The binder covered a surface of an ABM domain-containing protein from Verrucomicrobiota made up of an exposed β-strand and the helices beside it. One binder strand paired with that target strand, while the binder's first helix lay across a hydrophobic patch rimmed with charges.

Target sequence: MTTAKPVIVHAGLRVKDGAADEFIKLASSVVEETRKEPGCVRYQLLQDVFDRQTFYFFEEYADENAYQEHRTKPYMTAFRPERERLLDKYLGVRIMSERFIS

Starting binder: MKLLDLEKTFDSFDDMFDFFYSLYREVSPDADDRYMYIQNISDDEYELYISTNDSIPLSAKIYKRDGKFRARIERVR

Modelled complex:
């Protein structure tokens, strides 16, 4: 526990006009599989309330190894070209650590 | 340091992310408050920072063209 450093990832993207429903379907499958990973603490697909083409992934992994294992999963490899096909543009990605003082 | 050629081109956002994430892991390995982000700032332009509260060890301006990402890398401080 004292040696583990959780990896927190926030990613955002905008899909092409008309692509939202297909993206949700494809990404929901990835969410379902990712949540089964032992090292996955959180994996959420979020859609902006007003701009329905805008999506965010809020992710947390137990440690660096867990995050790297996630990135190499077959469903992630399969998802990336589909994401690119539906993508308008990436909004960004941020890697963070939790800060807590008790 | 001449770890980088000041410019690199990547075939995809994921390839670019993987490259900079590997640098993130090495540049500030012991910093508790470190972060990395790649952020869209216009239609074809992104900025990258690897940072702590005290410094920005590395930054880049990134331009998207023809589906590829060209990063102009700068070490700050």
């Amino acid at each position: 526990m004292t040696t583990a450093k959780p990896v927190i990832v926030h990613a955002g993207l905008r899909v092409k006009d008309g692509a939202a429903d297909e993206f949700i379907k494809l990404a929901s499958s990835v969410v379902e599989e990712t949540r089964k990973e032992p090292g996955c603490v959180r994996y959420q697909l979020l859609q902006d309330v007003f701009d329905r083409q805008t999506f965010y992934f809020f992710e947390e992994y137990a440690d660096e190894n867990a995050y790297q294992e996630h990135r190499t999963k077959p469903y992630m490899t399969a998802f990336r070209p589909e994401r690119e096909r539906l993508l308008d543009k990436y909004l960004g990605v941020r890697i963070m650590s939790e800060r807590f003082i008790s | 340091m001449k770890l980088l050629d000041l410019e690199k081109t990547f075939d995809s956002f994921d390839d670019m992310f993987d490259f900079f994430y590997s640098l993130y892991r090495e540049v500030s390995p012991d910093a508790d408050d470190r972060y990395m982000y790649i952020q869209n700032i216009s239609d074809d332009e992104y900025e990258l920072y690897i940072s702590t509260n005290d410094s920005i060890p590395l930054s880049a301006k990134i331009y998207k063209r023809d589906g590829k990402f060209r990063a102009r890398i700068e070490r700050v401080r």

Every structure and binding outcome here was computed from models of the interface, and none was measured. Mutations are all in the binder, and residues belonging to the target are marked as such.

## Variant 1: R25K/I38R

R25, on the binder's first helix, formed a salt bridge with target E64. I38, on the pairing strand, packed against target V93 and hydrogen-bonded to it through the backbone. Predicted binding was far weaker than for the starting design. No reliable pose emerged, so new contacts could not be read, but a long, charged arginine probably suited the hydrophobic spot beside target V93 poorly.

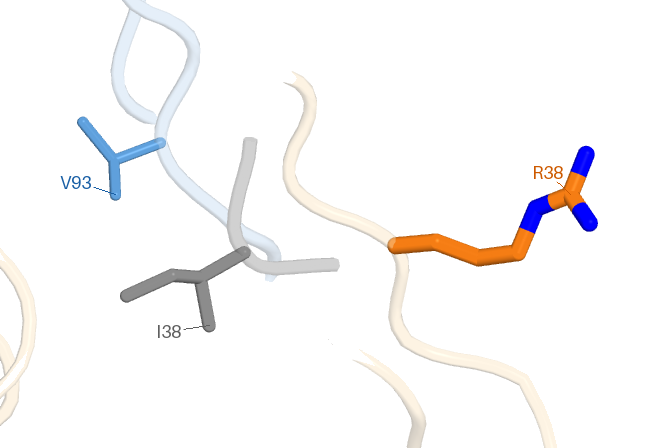
I38R overlaid on the starting pose near target V93, with the old side chain gray, the new one orange and target residues blue. Throughout, dashed lines are the polar contacts of just the one model drawn; the text goes by what most predictions agree on, which may be fewer bonds.

## Variant 2: D32E/N40H

Loop residue D32 paired with target K5, and N40 made backbone and packing contacts with target L91. The mutations were computed to be strongly unfavorable. E32 lost the salt bridge, while H40 kept its hold on target L91 and added packing against target K89. These modest shifts did not explain so large a drop.

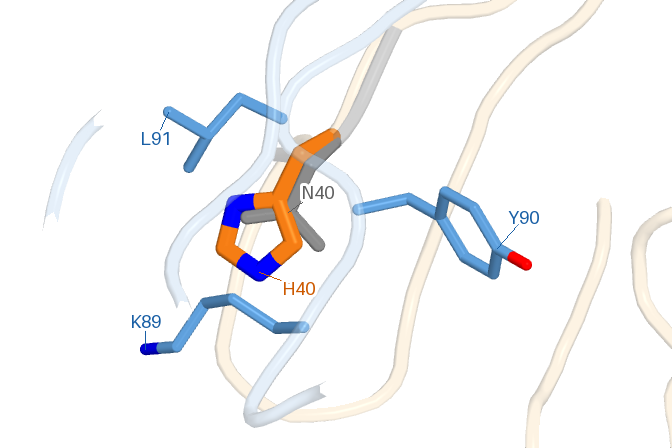
N40H beside target K89, Y90 and L91.

## Variant 3: D32L/Y37I

This variant replaced D32, the partner of target K5, and Y37, a strand residue resting on target R94. Predicted binding was essentially unchanged. L32 only grazed target R99, I37 still packed on target R94, and R25 traded its salt bridge for contact with target Q68. Neither the loop's charge nor the aromatic ring seemed essential.

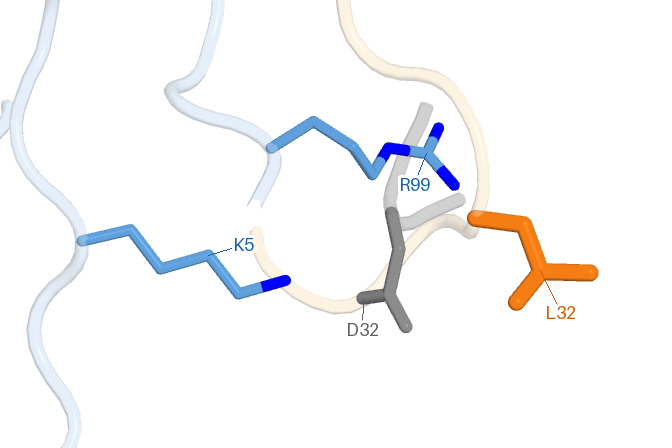
D32L with target K5 and R99.

## Variant 4: F13W/R34K

F13, on the first helix, packed against target Y90 and V93, while loop residue R34 only brushed target I95 and S97. Predicted binding was stronger, and this became the running best. W13 packed on target Y90, K34 remained peripheral, and D32 lost its salt bridge to target K5. The larger indole may have covered the target tyrosine better, though neither mutation was tested alone.

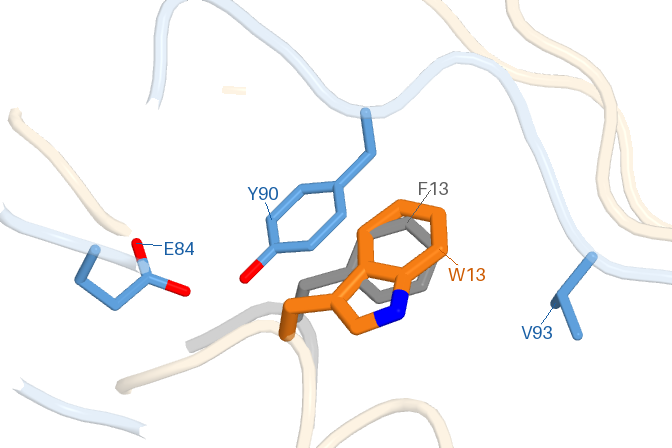
F13W among target E84, Y90 and V93.

## Variant 5: R25K/I38T

The mutations fell on R25, paired with target E64, and I38, packed on target V93. Against the new running best, predicted binding was much weaker. K25 preserved the salt bridge. T38 hydrogen-bonded to the backbone of target V93 but no longer packed on it, and N40 lost its backbone bond to target L91. A polar side chain at 38 may have unsettled the strand pairing.

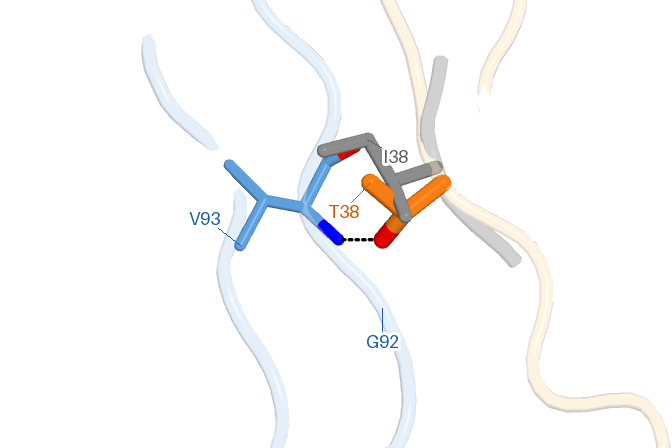
I38T next to target G92 and V93.

## Variant 6: F17M/Y37R

F17 sat mid-helix against target Y67, R71, V93 and I95, and Y37 lay on target R94. The pair was computed to be roughly neutral. M17 retained only target V93, and R37 packed on target R94 despite their like charges. Y21 lost target E64 and I38 lost its packing on target V93, which W13 now reached. The contacts did not show why these losses cost so little.

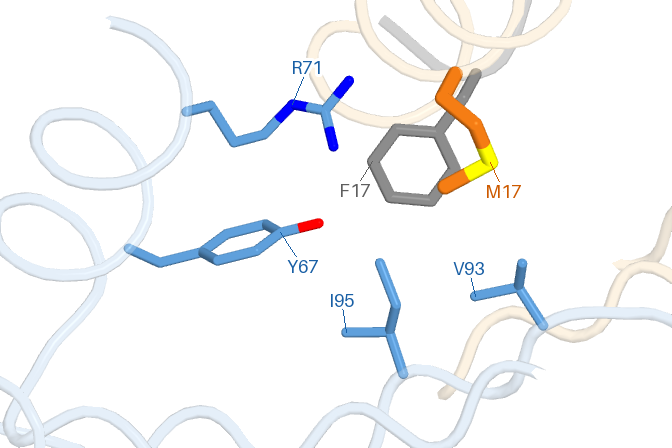
F17M with target Y67, R71, V93 and I95.

## Variant 7: W13I/D14E

W13 rested on target Y90, and its neighbor D14 formed salt bridges with target R71, R80 and R83. These mutations were computed to be highly unfavorable. The model could not place the binder with any confidence. Losing the aromatic ring, pushing the carboxylate farther out, or both could have been responsible.

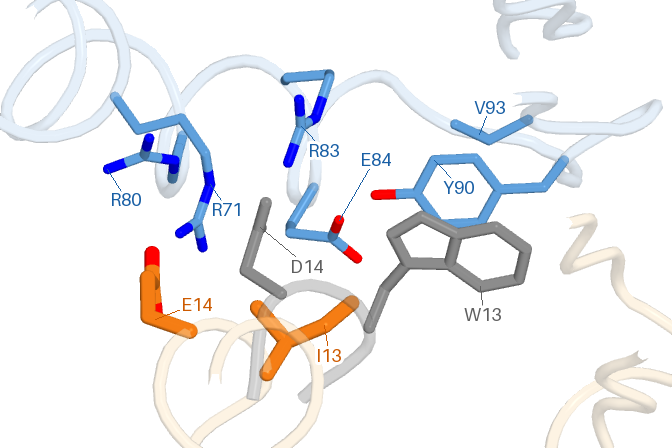
W13I and D14E near target R71, R80, R83, E84, Y90 and V93.

## Variant 8: Y21W/D32F

Y21, on the helix, hydrogen-bonded to target E64 and packed against it and target Y67 and I95. D32 now only skimmed target K5, S97 and R99. Predicted binding stayed about level. W21 kept the packing, reached target V7 and hydrogen-bonded to target Q68, while F32 leaned on target R99 and I38 lost its packing on target V93. There was apparently room for a larger ring at 21, with no net benefit in this pairing.

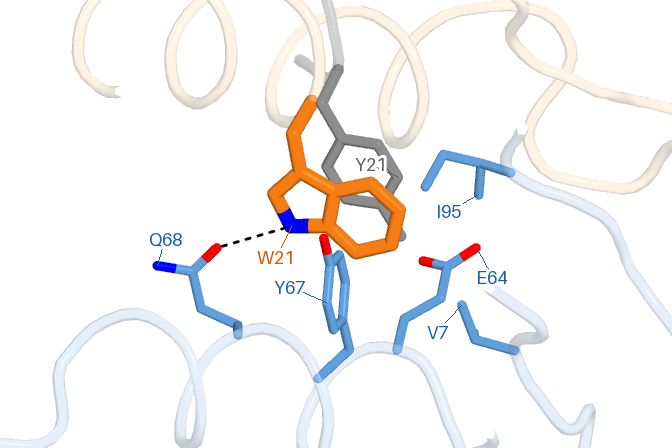
Y21W with target V7, E64, Y67, Q68 and I95.

## Variant 9: F17H/Y37E

F17 packed among target Y67, R71, V93 and I95, and Y37 against target R94. The combination was computed to be favorable and became the running best. H17 kept the phenylalanine's packing partners and added hydrogen bonds to target Y67 and R71. E37 gained a salt bridge with target R94, although Y21 lost contact with target E64. Both new residues plausibly helped by adding a matching polar group without sacrificing packing, but their contributions could not be separated.

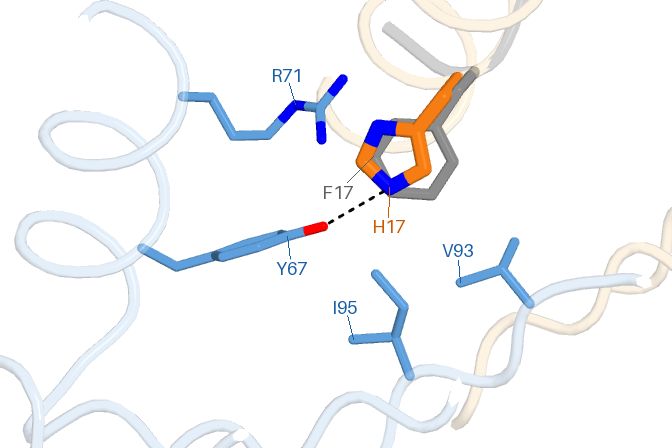
F17H among target Y67, R71, V93 and I95.

## Variant 10: K64L/F69W

On the binder's later strands, K64 lay just within reach of target D88 and F69 packed on target Y90. Predicted binding hardly differed from the running best. L64 made no lasting target contact, and W69 packed on the same tyrosine. Position 64 was probably too peripheral to matter, and either ring seemed adequate at 69.

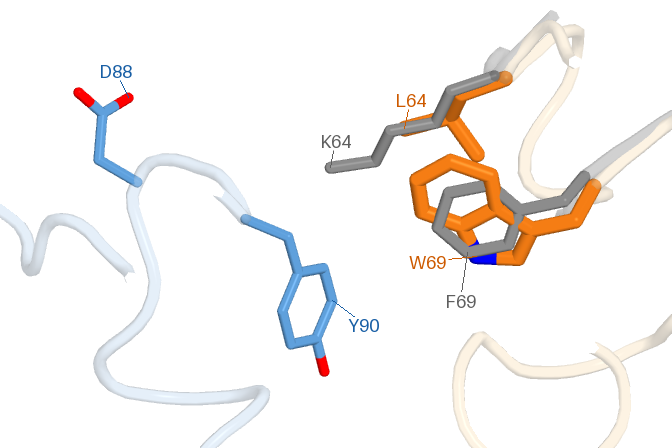
K64L and F69W near target D88 and Y90.

## Variant 11: Y21A/I38V

Y21 now packed against target Y67, Q68 and I95, while I38 held target V93. The result was far weaker predicted binding. A21 scarcely reached target I95, whereas V38 kept both its backbone bonding and its packing. The gap left by the tyrosine ring was the likelier cause, although the shorter valine may have contributed.

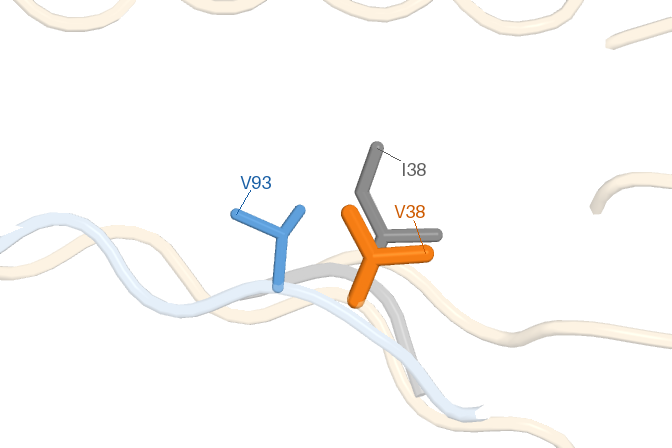
I38V against target V93.

## Variant 12: W13L/D14E

W13 covered target Y90 and G92, and D14 bridged target R71, R80 and R83. Predicted binding came out much weaker. L13 touched only target Y90, and E14 kept target R80 and R83 but lost R71. H17 also slipped off target V93, and F69 off target Y90. As in variant 7, an aliphatic residue at 13 came with a longer acid at 14, so either could have spoiled the fit.

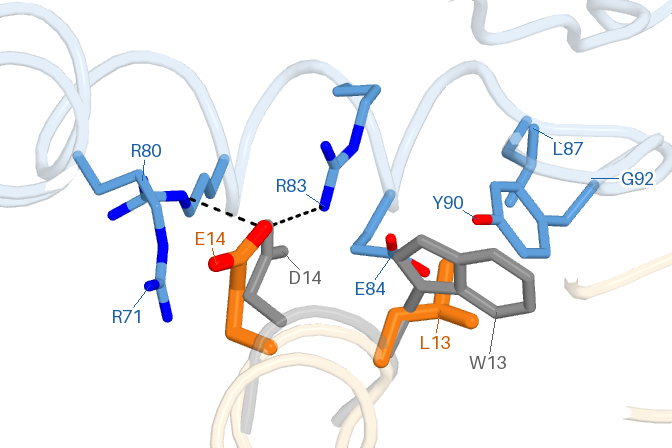
W13L and D14E with target R71, R80, R83, E84, L87, Y90 and G92.

## Variant 13: R25L/M36L

R25 formed a salt bridge with target E64 and a hydrogen bond with target N65. M36, on the pairing strand, made backbone and packing contacts with target I95. The computed effect was close to neutral. L25 kept only packing on target E64, and L36 reproduced the methionine's contacts. The arginine's polar bonds may have been worth little because they competed with water at the rim.

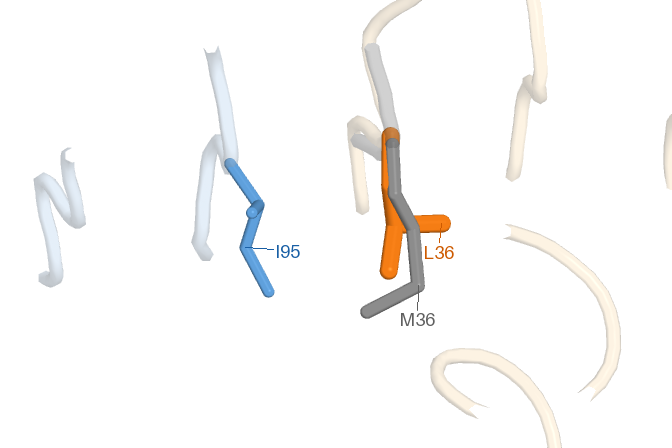
M36L against target I95.

## Variant 14: F69W/R77N

F69 packed on target Y90, and R77, the binder's last residue, had no persistent target contact. Predicted binding remained about the same. W69 again rested on the tyrosine and N77 stayed clear of the target, while W13 lost target G92 and H17 lost target V93. As in variant 10, the larger ring appeared to offer nothing extra.

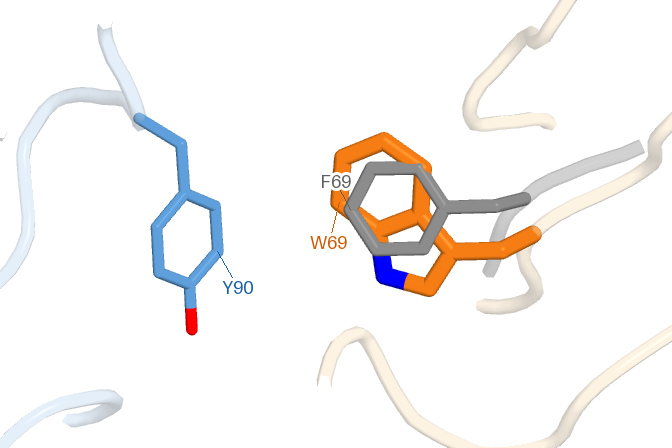
F69W beside target Y90.

## Variant 15: R25L/Q39E

R25 engaged target E64 and N65, while strand residue Q39 only grazed target L91 and G92. There was no appreciable change in predicted binding. L25 packed on target E64, and E39 approached target L91 and R94 without forming a salt bridge. This again suggested that position 25 did not need a charge.

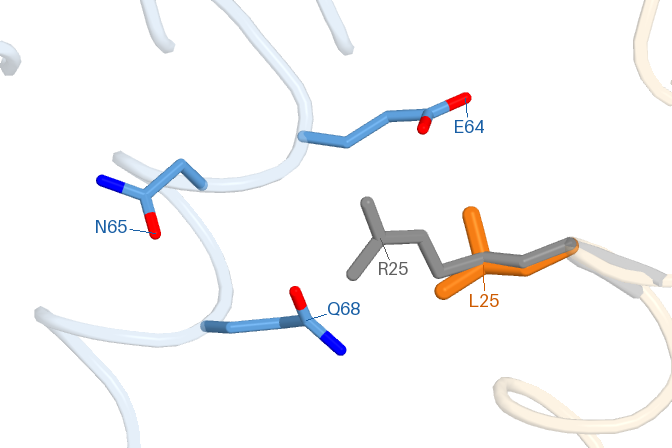
R25L with target E64, N65 and Q68.

## Variant 16: D14S/R25Y

D14 paired with target R71, R80 and R83, and R25 bonded to target E64 and N65. Together the mutations were computed to be unfavorable. S14 hydrogen-bonded to target R80 and R83 but could form no salt bridges, and Y25 simply packed on target E64. Since leucine had been tolerated at 25, the lost charge at 14 was the more probable cause.

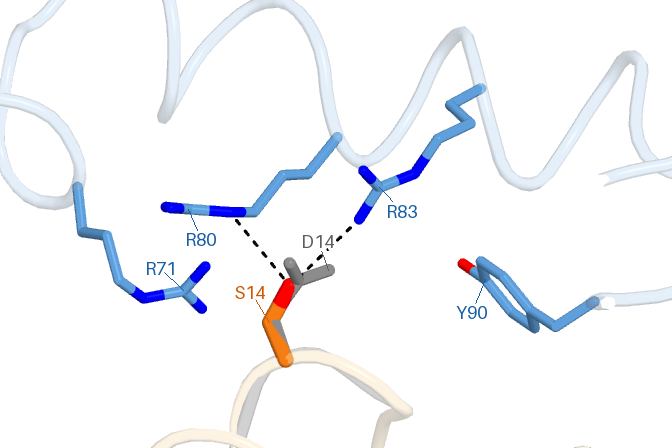
D14S near target R71, R80, R83 and Y90.

## Variant 17: D32Q/N40A

In the running best, D32 formed a salt bridge with target R99. N40 hydrogen-bonded to target K89 and made backbone and packing contacts with target L91. Predicted binding held steady. Q32 barely reached the target, while A40 lost the bond to target K89 but kept its contacts with target L91. The backbone apparently did most of the work at 40.

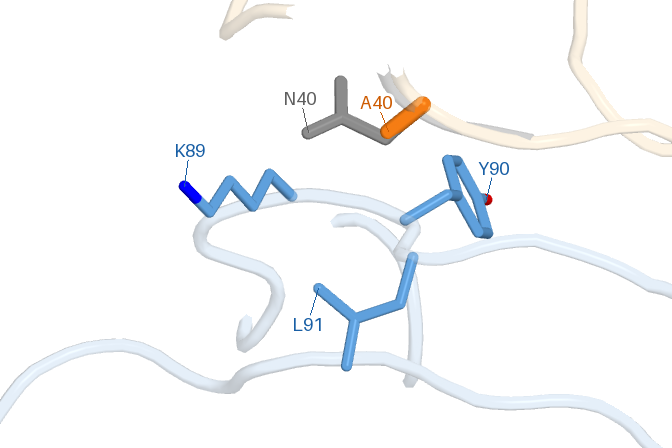
N40A beside target K89, Y90 and L91.

## What the predictions favor

The best design overall was variant 9, carrying F13W/F17H/R34K/Y37E, with a confidently modelled interface and stronger predicted binding than the start.

Its sequence: MKLLDLEKTFDSWDDMHDFFYSLYREVSPDADDKYMEIQNISDDEYELYISTNDSIPLSAKIYKRDGKFRARIERVR

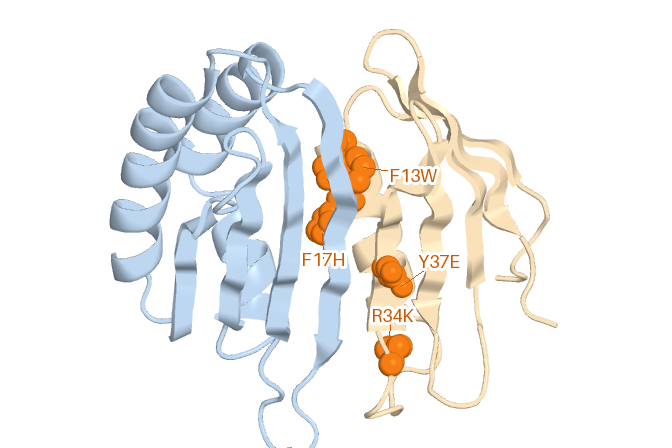
The final complex, with the target pale blue, the binder pale orange and side chains changed from the start as orange spheres.

The predictions favored a binder strand paired through positions 36, 38 and 40 with target I95, V93 and L91. That meant a hydrophobic side chain at 36, isoleucine at 38 and a small residue at 40. On the helix, they favored tryptophan at 13 over target Y90, aspartate at 14 facing the target's arginine cluster, and a large aromatic at 21 against target Y67 and I95. Histidine at 17, bonded to target Y67 and R71, and glutamate at 37, opposite target R94, were favored as a pair. Positions 25, 32, 39, 64 and 77 looked more permissive, and 69 accepted phenylalanine or tryptophan.

Because every variant carried paired mutations, the cautions are inferences. The predictions argued against a polar or charged residue at 38, a tiny one at 21, a neutral one at 14, an aliphatic residue at 13 combined with glutamate at 14, and histidine at 40 combined with glutamate at 32.